Researcher: The target is an excisionase-family DNA binding domain from Actinomyces.

Target sequence: MDYNATLTIHVHKPAIESDDIDNLMEALADYHPAVGDAPACPGAINAVITLPAHTLAQAVSTAAALAAQVGDLVGIEVIPTRMWDRREGLKIDDVEFVGVSEAAIRLGITPQAVRDRIASGRLSGRKVGRNWVVSDAELSR

Starting minibinder: SNSSNISVQPSYIPSSDPPVLIFTVEGRGFRYPNRLPIPKDIAEDKDAYLKLMKKIYRELKAKEEITKEEFVEILKKALQ

Co-folded model of the target and the binder:
């Protein structure tokens, strides 16, 4: 079974340089690394890797050992790749949203018709506070 | 650069066909995620994959501010 591990690795610098990112990518090269900034943890780098394991516990142990070779591990998340891919796909959909009025203009219908389509399931929408929003991907079909 | 105000946060969806990279750039008052589908031959070649990831990170980090249009263009040019 494949697992995705997110490794938060402290490199003990006040600012992360592109060479730090490059070095981490090279160290994790066998695991399709996606390495970049860790905005929630200054002085750290995030690395996302994919690795095969028989169990979650084995995946955690392997990922932690890989992180220890490259820096000071300060955070770890390990989940099955199938769950990772589903979660990452939902995040993309969530970020490009427009309000009901803009969705109505793009679709050439009334705002109430947009709300009616959301209520019936004919258009995918999400409620944020009092307002409905529609993903930009739904409007580009 | 060390003075960049942009956070670059890559992610990878290995089970997609074609495989998909996701880059999120984040700065003061903006957050732009975008997909970059990549050819399977790049995804399966470790050196090509790393070269692509390093190139995109460096080009984005060279910006102090970025528009969504500039971000999308950098991603598309990286495969050319």
């Amino acid at each position: 079974m494949d697992y995705n591990a997110t490794l938060t690795i402290h490199v003990h610098k006040p600012a992360i340089e592109s060479d730090d990112i490059d070095n981490l990518m090279e160290a994790l090269a066998d695991y399709h690394p996606a390495v970049g900034d860790a905005p929630a943890c200054p002085g750290a780098i995030n690395a996302v890797i994919t690795l095969p394991a028989h169990t979650l516990a084995q995946a955690v142990s392997t990922a932690a050992a890989l992180a220890a070779q490259v820096g000071d591990l300060v955070g770890i998340e390990v989940i099955p790749t199938r769950m990772w891919d589903r979660r990452e796909g939902l995040k993309i959909d969530d970020v490009e949203f427009v309000g009901v009025s803009e969705a109505a203009i793009r679709l050439g219908i009334t705002p109430q018709a947009v709300r009616d389509r959301i209520a019936s399931g004919r258009l995918s929408g999400r409620k944020v506070g009092r307002n409905w929003v529609v993903s930009d991907a739904e409007l580009s079909r | 650069s060390n003075s960049s105000n942009i956070s670059v946060q890559p992610s990878y969806i290995p089970s997609s066909d074609p495989p998909v990279l996701i880059f999120t750039v984040e700065g003061r008052g903006f957050r732009y995620p975008n997909r970059l589908p990549i050819p399977k031959d790049i995804a399966e070649d470790k050196d090509a994959y790393l070269k692509l990831m390093k190139k995109i990170y460096r080009e984005l980090k060279a910006k102090e501010e970025i528009t969504k249009e500039e971000f999308v263009e950098i991603l598309k040019k990286a495969l050319q």

Modeller: Every structure and binding outcome here is a prediction, with nothing measured.

Researcher: What does Q9D do in the binder's first strand?

Modeller: Q9 rests against target P39, and with aspartate there computed binding goes down. D9 only grazes target D37, so the likely costs are lost packing and two negative charges close together. The starting design remains the reference.

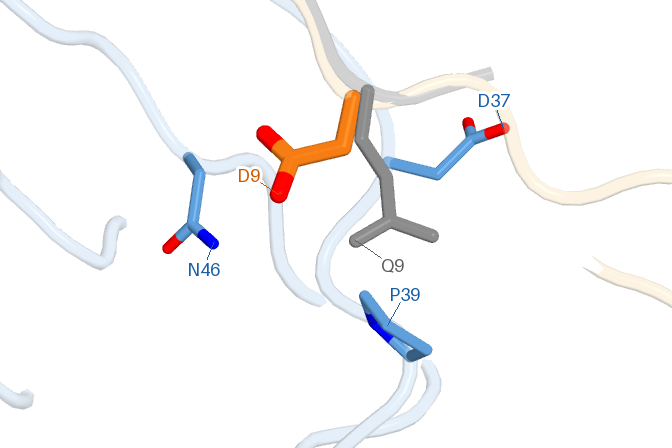
Q9D near target D37, P39 and N46, with the old side chain gray, the new one orange and target residues blue. In every panel, a dashed line is a polar contact in that particular model; the text follows the consensus of the predictions, so the two can differ.

Researcher: And Y57Q, in the second helix?

Modeller: Y57 lies against target S18, I21, G36 and D37, hydrogen bonding to D37. The mutation is predicted to be neutral and is not kept. Q57 contacts target I21 and M25 and hydrogen bonds to the V35 backbone, which may compensate for the missing ring.

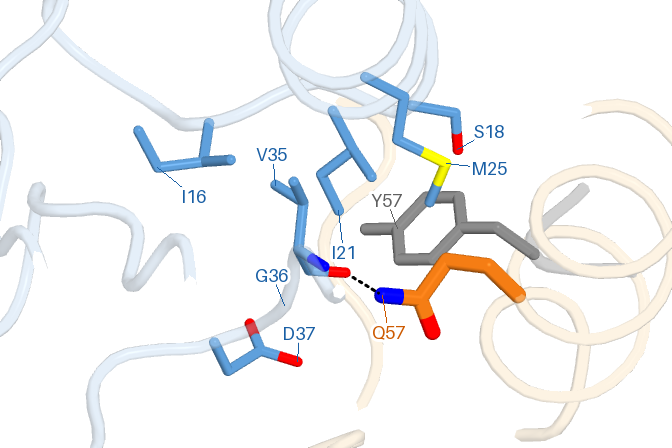
Y57Q with target S18, I21, M25, V35, G36 and D37.

Researcher: In the same helix, K46 touches target D30 and forms a salt bridge with it. What about K46R?

Modeller: Computed binding is essentially unchanged, and the reference keeps lysine. R46 retains the bridge and leans on target A29, suggesting that either positive side chain serves.

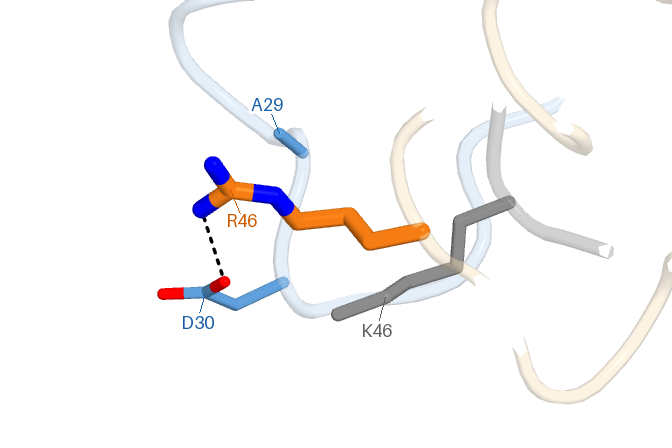
K46R beside target A29 and D30.

Researcher: What happens with Y49Q, a turn further along?

Modeller: Y49 sits against target H32 and P33 and hydrogen bonds to their backbone. The predicted effect is strongly negative. No reliable bound arrangement emerges, perhaps because the ring is needed to anchor this target loop.

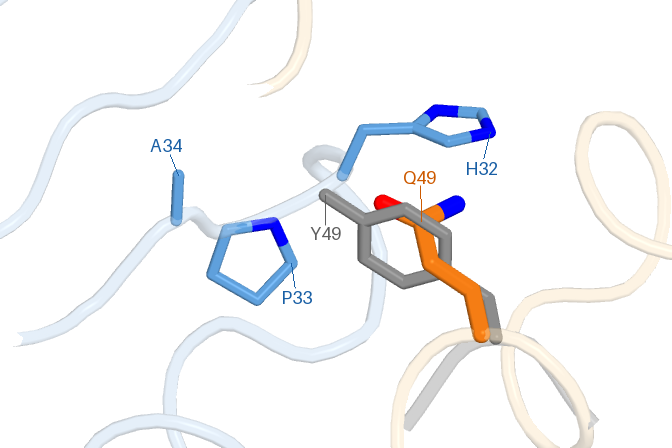
Y49Q overlaid on the reference pose, with target H32, P33 and A34.

Researcher: How does Y49N fare against that same loop?

Modeller: Computed binding drops sharply, and the binder cannot be placed with confidence. Asparagine can form hydrogen bonds, but probably lacks the reach and flat surface that tyrosine supplies.

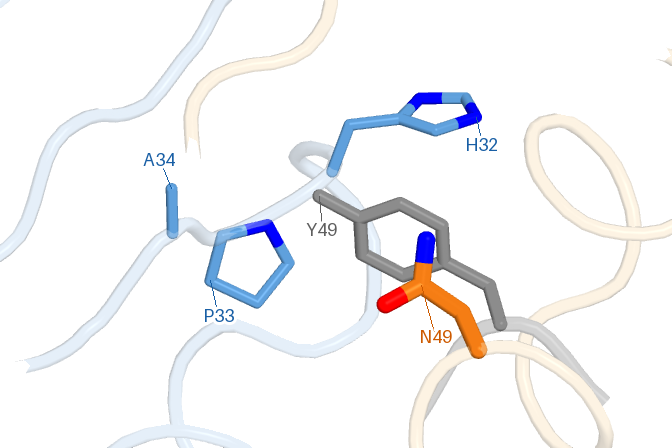
Y49N overlaid on the reference pose, with target H32, P33 and A34.

Researcher: And Y49E, which puts a charge there?

Modeller: It is predicted to be very damaging, again leaving the pose uncertain. Glutamate has no ring and normally cannot donate a hydrogen bond as tyrosine's hydroxyl does, and both losses may matter.

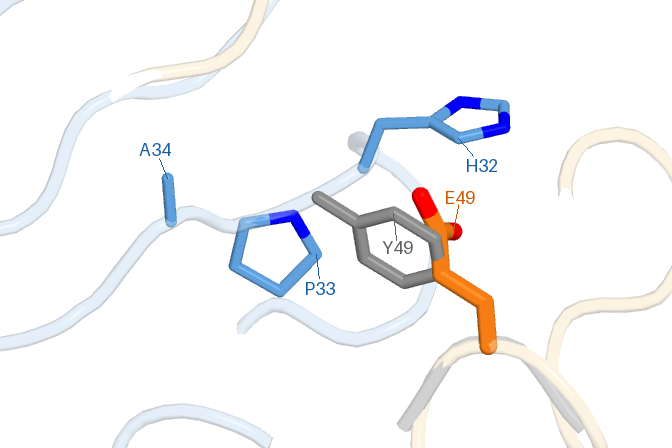
Y49E overlaid on the reference pose, with target H32, P33 and A34.

Researcher: R58, also in the second helix, touches target S18 and forms salt bridges with D19 and D22. What does R58Q do?

Modeller: The modelled interface deteriorates. Q58 just brushes target D22, and a neutral amide is presumably a poor substitute for a positive charge facing two aspartates.

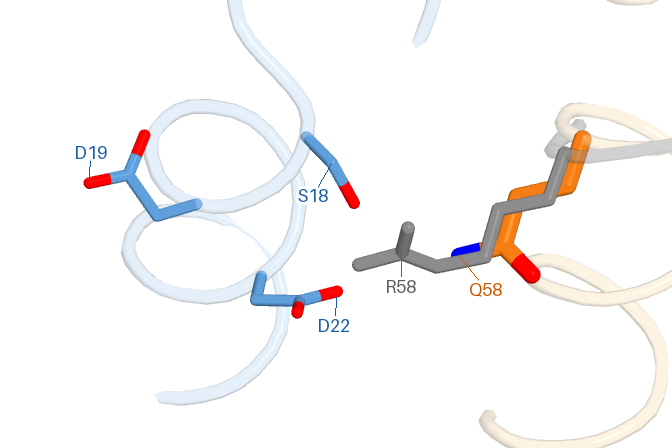
R58Q with target S18, D19 and D22.

Researcher: In the first strand, S7 makes only glancing contact with target D37 and P39. What about S7W?

Modeller: Computed binding goes up, and this design becomes the reference. W7 packs against both residues, while binder P33 gains contact with target I92. The broad indole ring probably covers surface that serine can hardly reach.

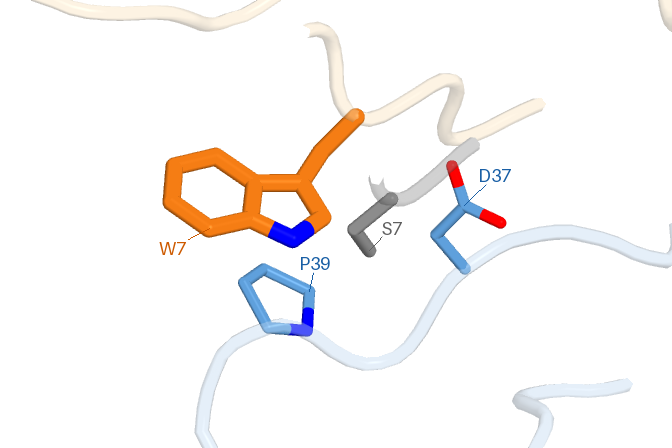
S7W beside target D37 and P39.

Researcher: Its neighbour V8 hydrogen bonds through its backbone to target D37. How does V8N fare?

Modeller: It is predicted to be highly deleterious. Those bonds survive, but the pose shifts: binder Q9 loses target P39, and binder Y57 loses target S18 and G36. Valine favors strand conformations far more than asparagine does, so it may hold this segment in shape.

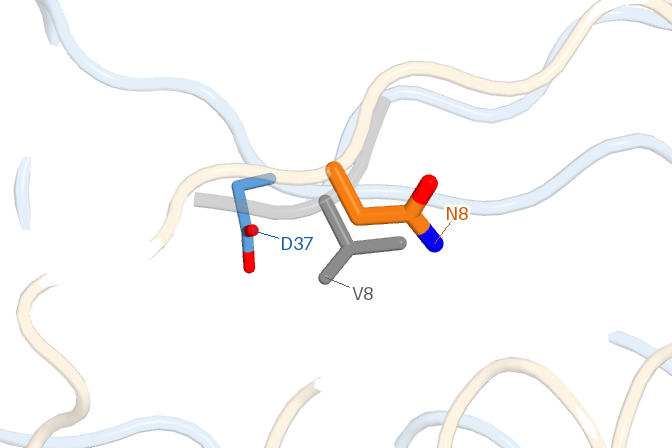
V8N beside target D37.

Researcher: What about K54L in the second helix?

Modeller: K54 lies across target D22, M25 and E26, with a salt bridge to E26. The modelled interface deteriorates markedly. L54 touches target I21 and M25 but cannot form that bridge. Binder Y57 and R58 both lose target S18, and R58 loses its bridge to target D19. Lysine's charge pairing may help position the whole helix.

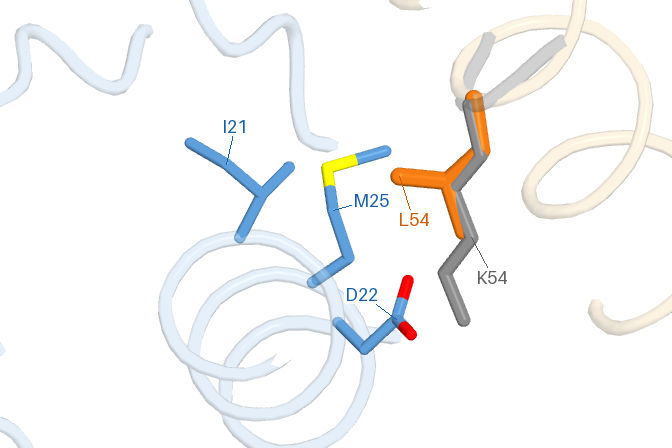
K54L with target I21, D22 and M25, the reference binder overlaid on the new pose.

Researcher: Y12, in the first strand, contacts target H32 and makes a backbone hydrogen bond to target W84. What does Y12N do?

Modeller: The predicted effect is positive, so N12 joins W7 in the reference. It gives up the H32 contact, keeps the backbone bond, and adds hydrogen bonds to target N4 and W84. A compact amide seems to suit these polar partners better than a bulky ring.

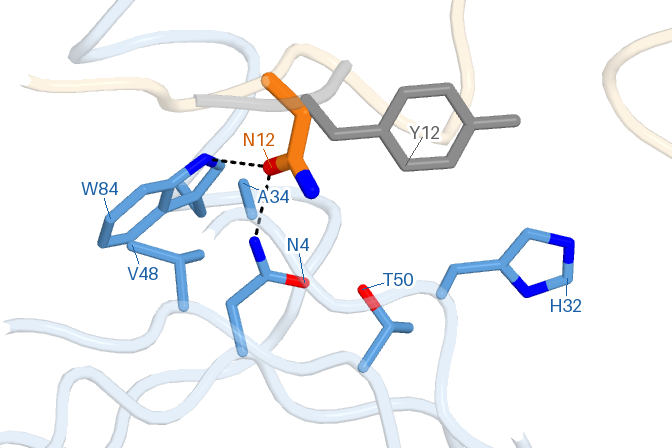
Y12N among target N4, H32, A34, V48, T50 and W84.

Researcher: In the second strand, I22 rests on target I92. What about I22L?

Modeller: Computed binding falls steeply. The pose shifts, L22 has no lasting target contact, and binder R35 also loses target I92. Both side chains are hydrophobic and equal in size, so isoleucine's branching near the backbone probably matters for fit or strand shape.

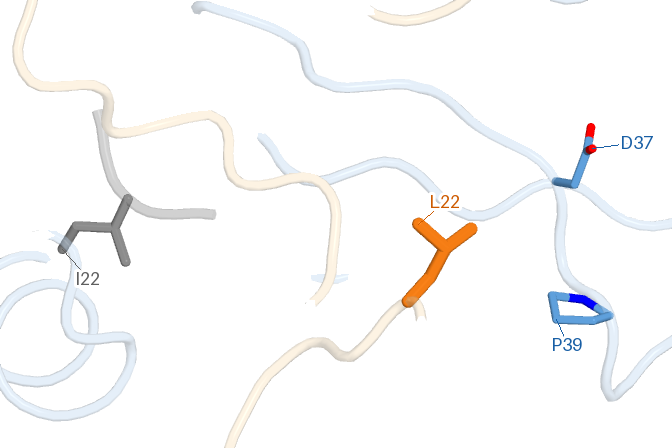
I22L with target D37 and P39, the reference binder overlaid on the new pose.

Researcher: And Q9N, shortening the glutamine that meets target P39?

Modeller: That is predicted to be severely damaging. N9 finds no stable partner on the target, and the binder shifts. Since aspartate and neutral asparagine both lose the P39 contact, insufficient length is a likelier shared cause than charge.

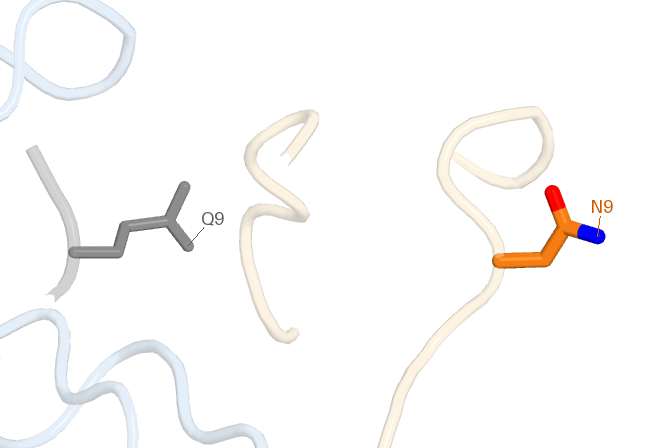
Q9N, with the reference binder overlaid on the new pose.

Researcher: W7 covers target D37 and P39. What does W7S do now that the binder carries N12?

Modeller: Computed binding goes down a long way. S7 makes no consistent contact, and the binder adopts a different pose. Tryptophan appears to hold the strand in place, and the predicted benefit of N12 is only established alongside it.

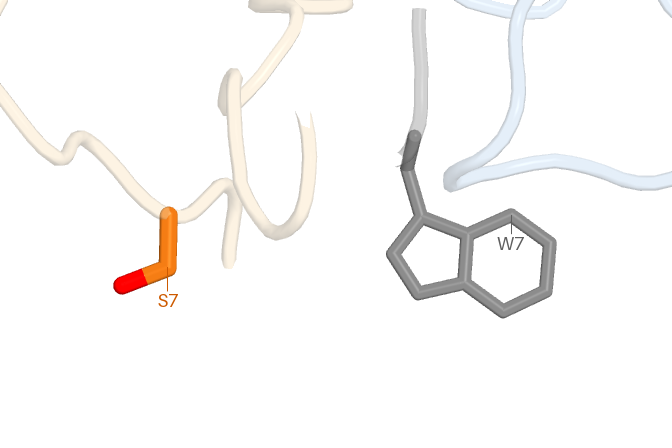
W7S, with the reference binder overlaid on the new pose.

Researcher: In the second helix, L50 nestles among target M25, E26, A29 and P33. How does L50T fare?

Modeller: The predicted effect is large and negative, with no dependable pose to inspect. Threonine is shorter, more polar and less favorable in helices, so it probably fills this mostly nonpolar patch poorly.

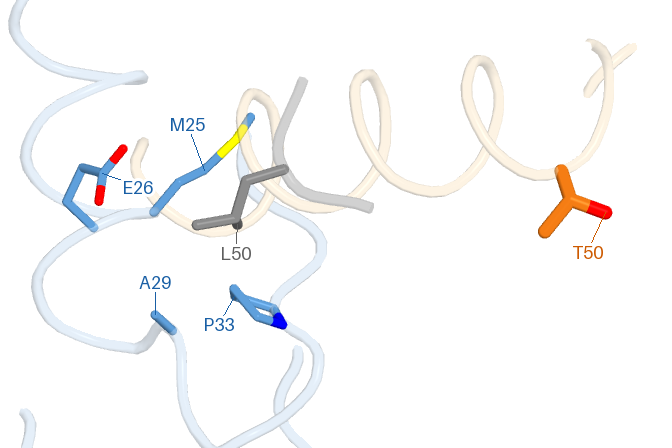
L50T overlaid on the reference pose, with target M25, E26, A29 and P33.

Researcher: What about Y57E, replacing the ring that spans target S18, I21, G36 and D37?

Modeller: It is predicted to be strongly deleterious, and the binder's placement becomes uncertain. Similarly sized glutamine is tolerated in the starting design, which points to the negative charge, plausibly repelled by target D37.

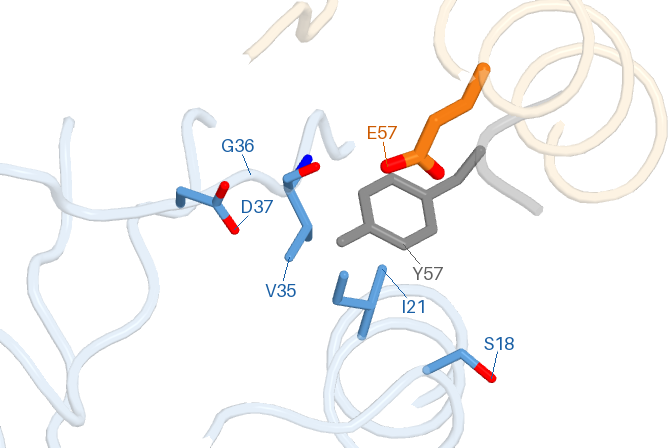
Y57E with target S18, I21, V35, G36 and D37.

Researcher: And Y49D, at the tyrosine that holds target H32 and P33?

Modeller: Computed binding plunges, and no trustworthy pose remains. As with glutamine, asparagine and glutamate, the likely cause is losing tyrosine's packing and hydrogen bonding, though these designs cannot separate the two.

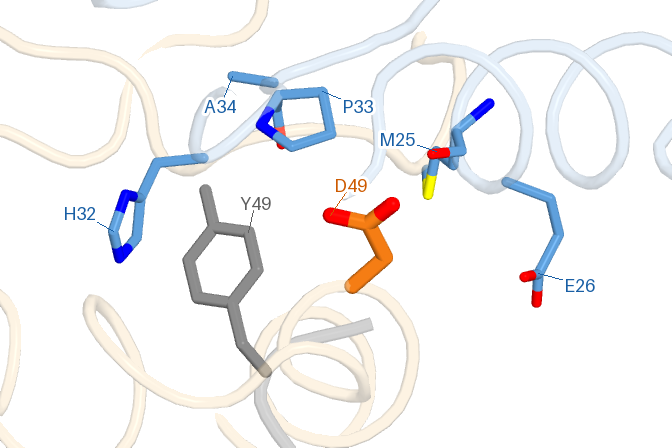
Y49D overlaid on the reference pose, with target M25, E26, H32, P33 and A34.

Researcher: F30, in the third strand, has no regular contact with the target. What does F30D do?

Modeller: The modelled interface deteriorates. Binder D30 has no regular contact either, and binder K68 gains a salt bridge to target D136, so the contacts do not explain the result. The phenylalanine might support the binder's own fold.

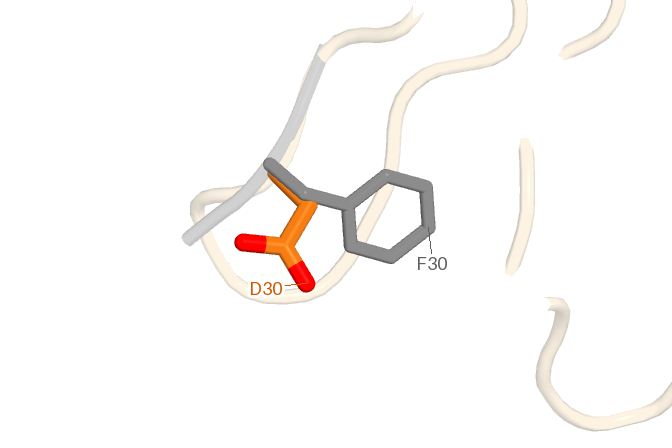
F30D, with the reference binder overlaid on the new pose.

Researcher: Which design is best overall?

Modeller: The one carrying S7W and Y12N. Its computed binding is far better than the starting design's, and its interface is predicted with confidence.

Final sequence: SNSSNIWVQPSNIPSSDPPVLIFTVEGRGFRYPNRLPIPKDIAEDKDAYLKLMKKIYRELKAKEEITKEEFVEILKKALQ

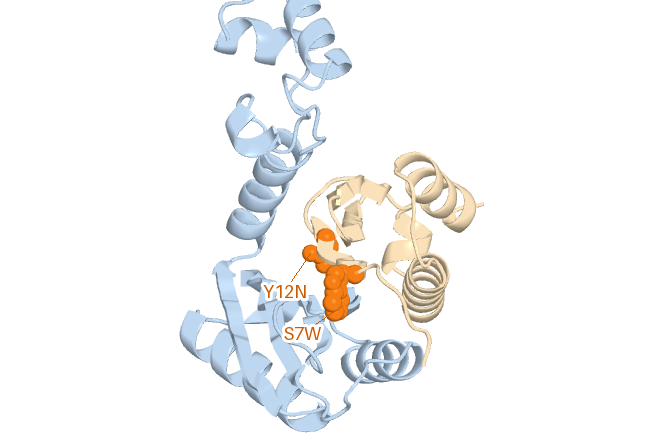
The final complex, with the target pale blue, the binder pale orange and the S7W and Y12N side chains as orange spheres.

Researcher: So what does this target want from a binder?

Modeller: Along the binder's first strand, the predictions favor a large aromatic at position 7 over target D37 and P39, a strand-forming valine at 8, glutamine's reach at 9, and a small amide at 12 for target N4 and W84. In the second strand, they favor isoleucine at 22 against target I92.

On the binder's second helix, they favor tyrosine at 49 for target H32 and P33, and leucine at 50 for the patch around target M25 and A29. Positive side chains at 46, 54 and 58 match the target's acidic D30, E26, D19 and D22. There is some latitude at 46, which accepts lysine or arginine, and at 57, which accepts tyrosine or glutamine.

The predictions argue against acidic residues near target D37, removing the charge at binder position 54 or 58, and putting smaller polar residues at 49 or 50. Even conservative mutations such as I22L and Q9N can displace the modelled binder, and a residue without target contacts, such as binder F30, is not necessarily free to change.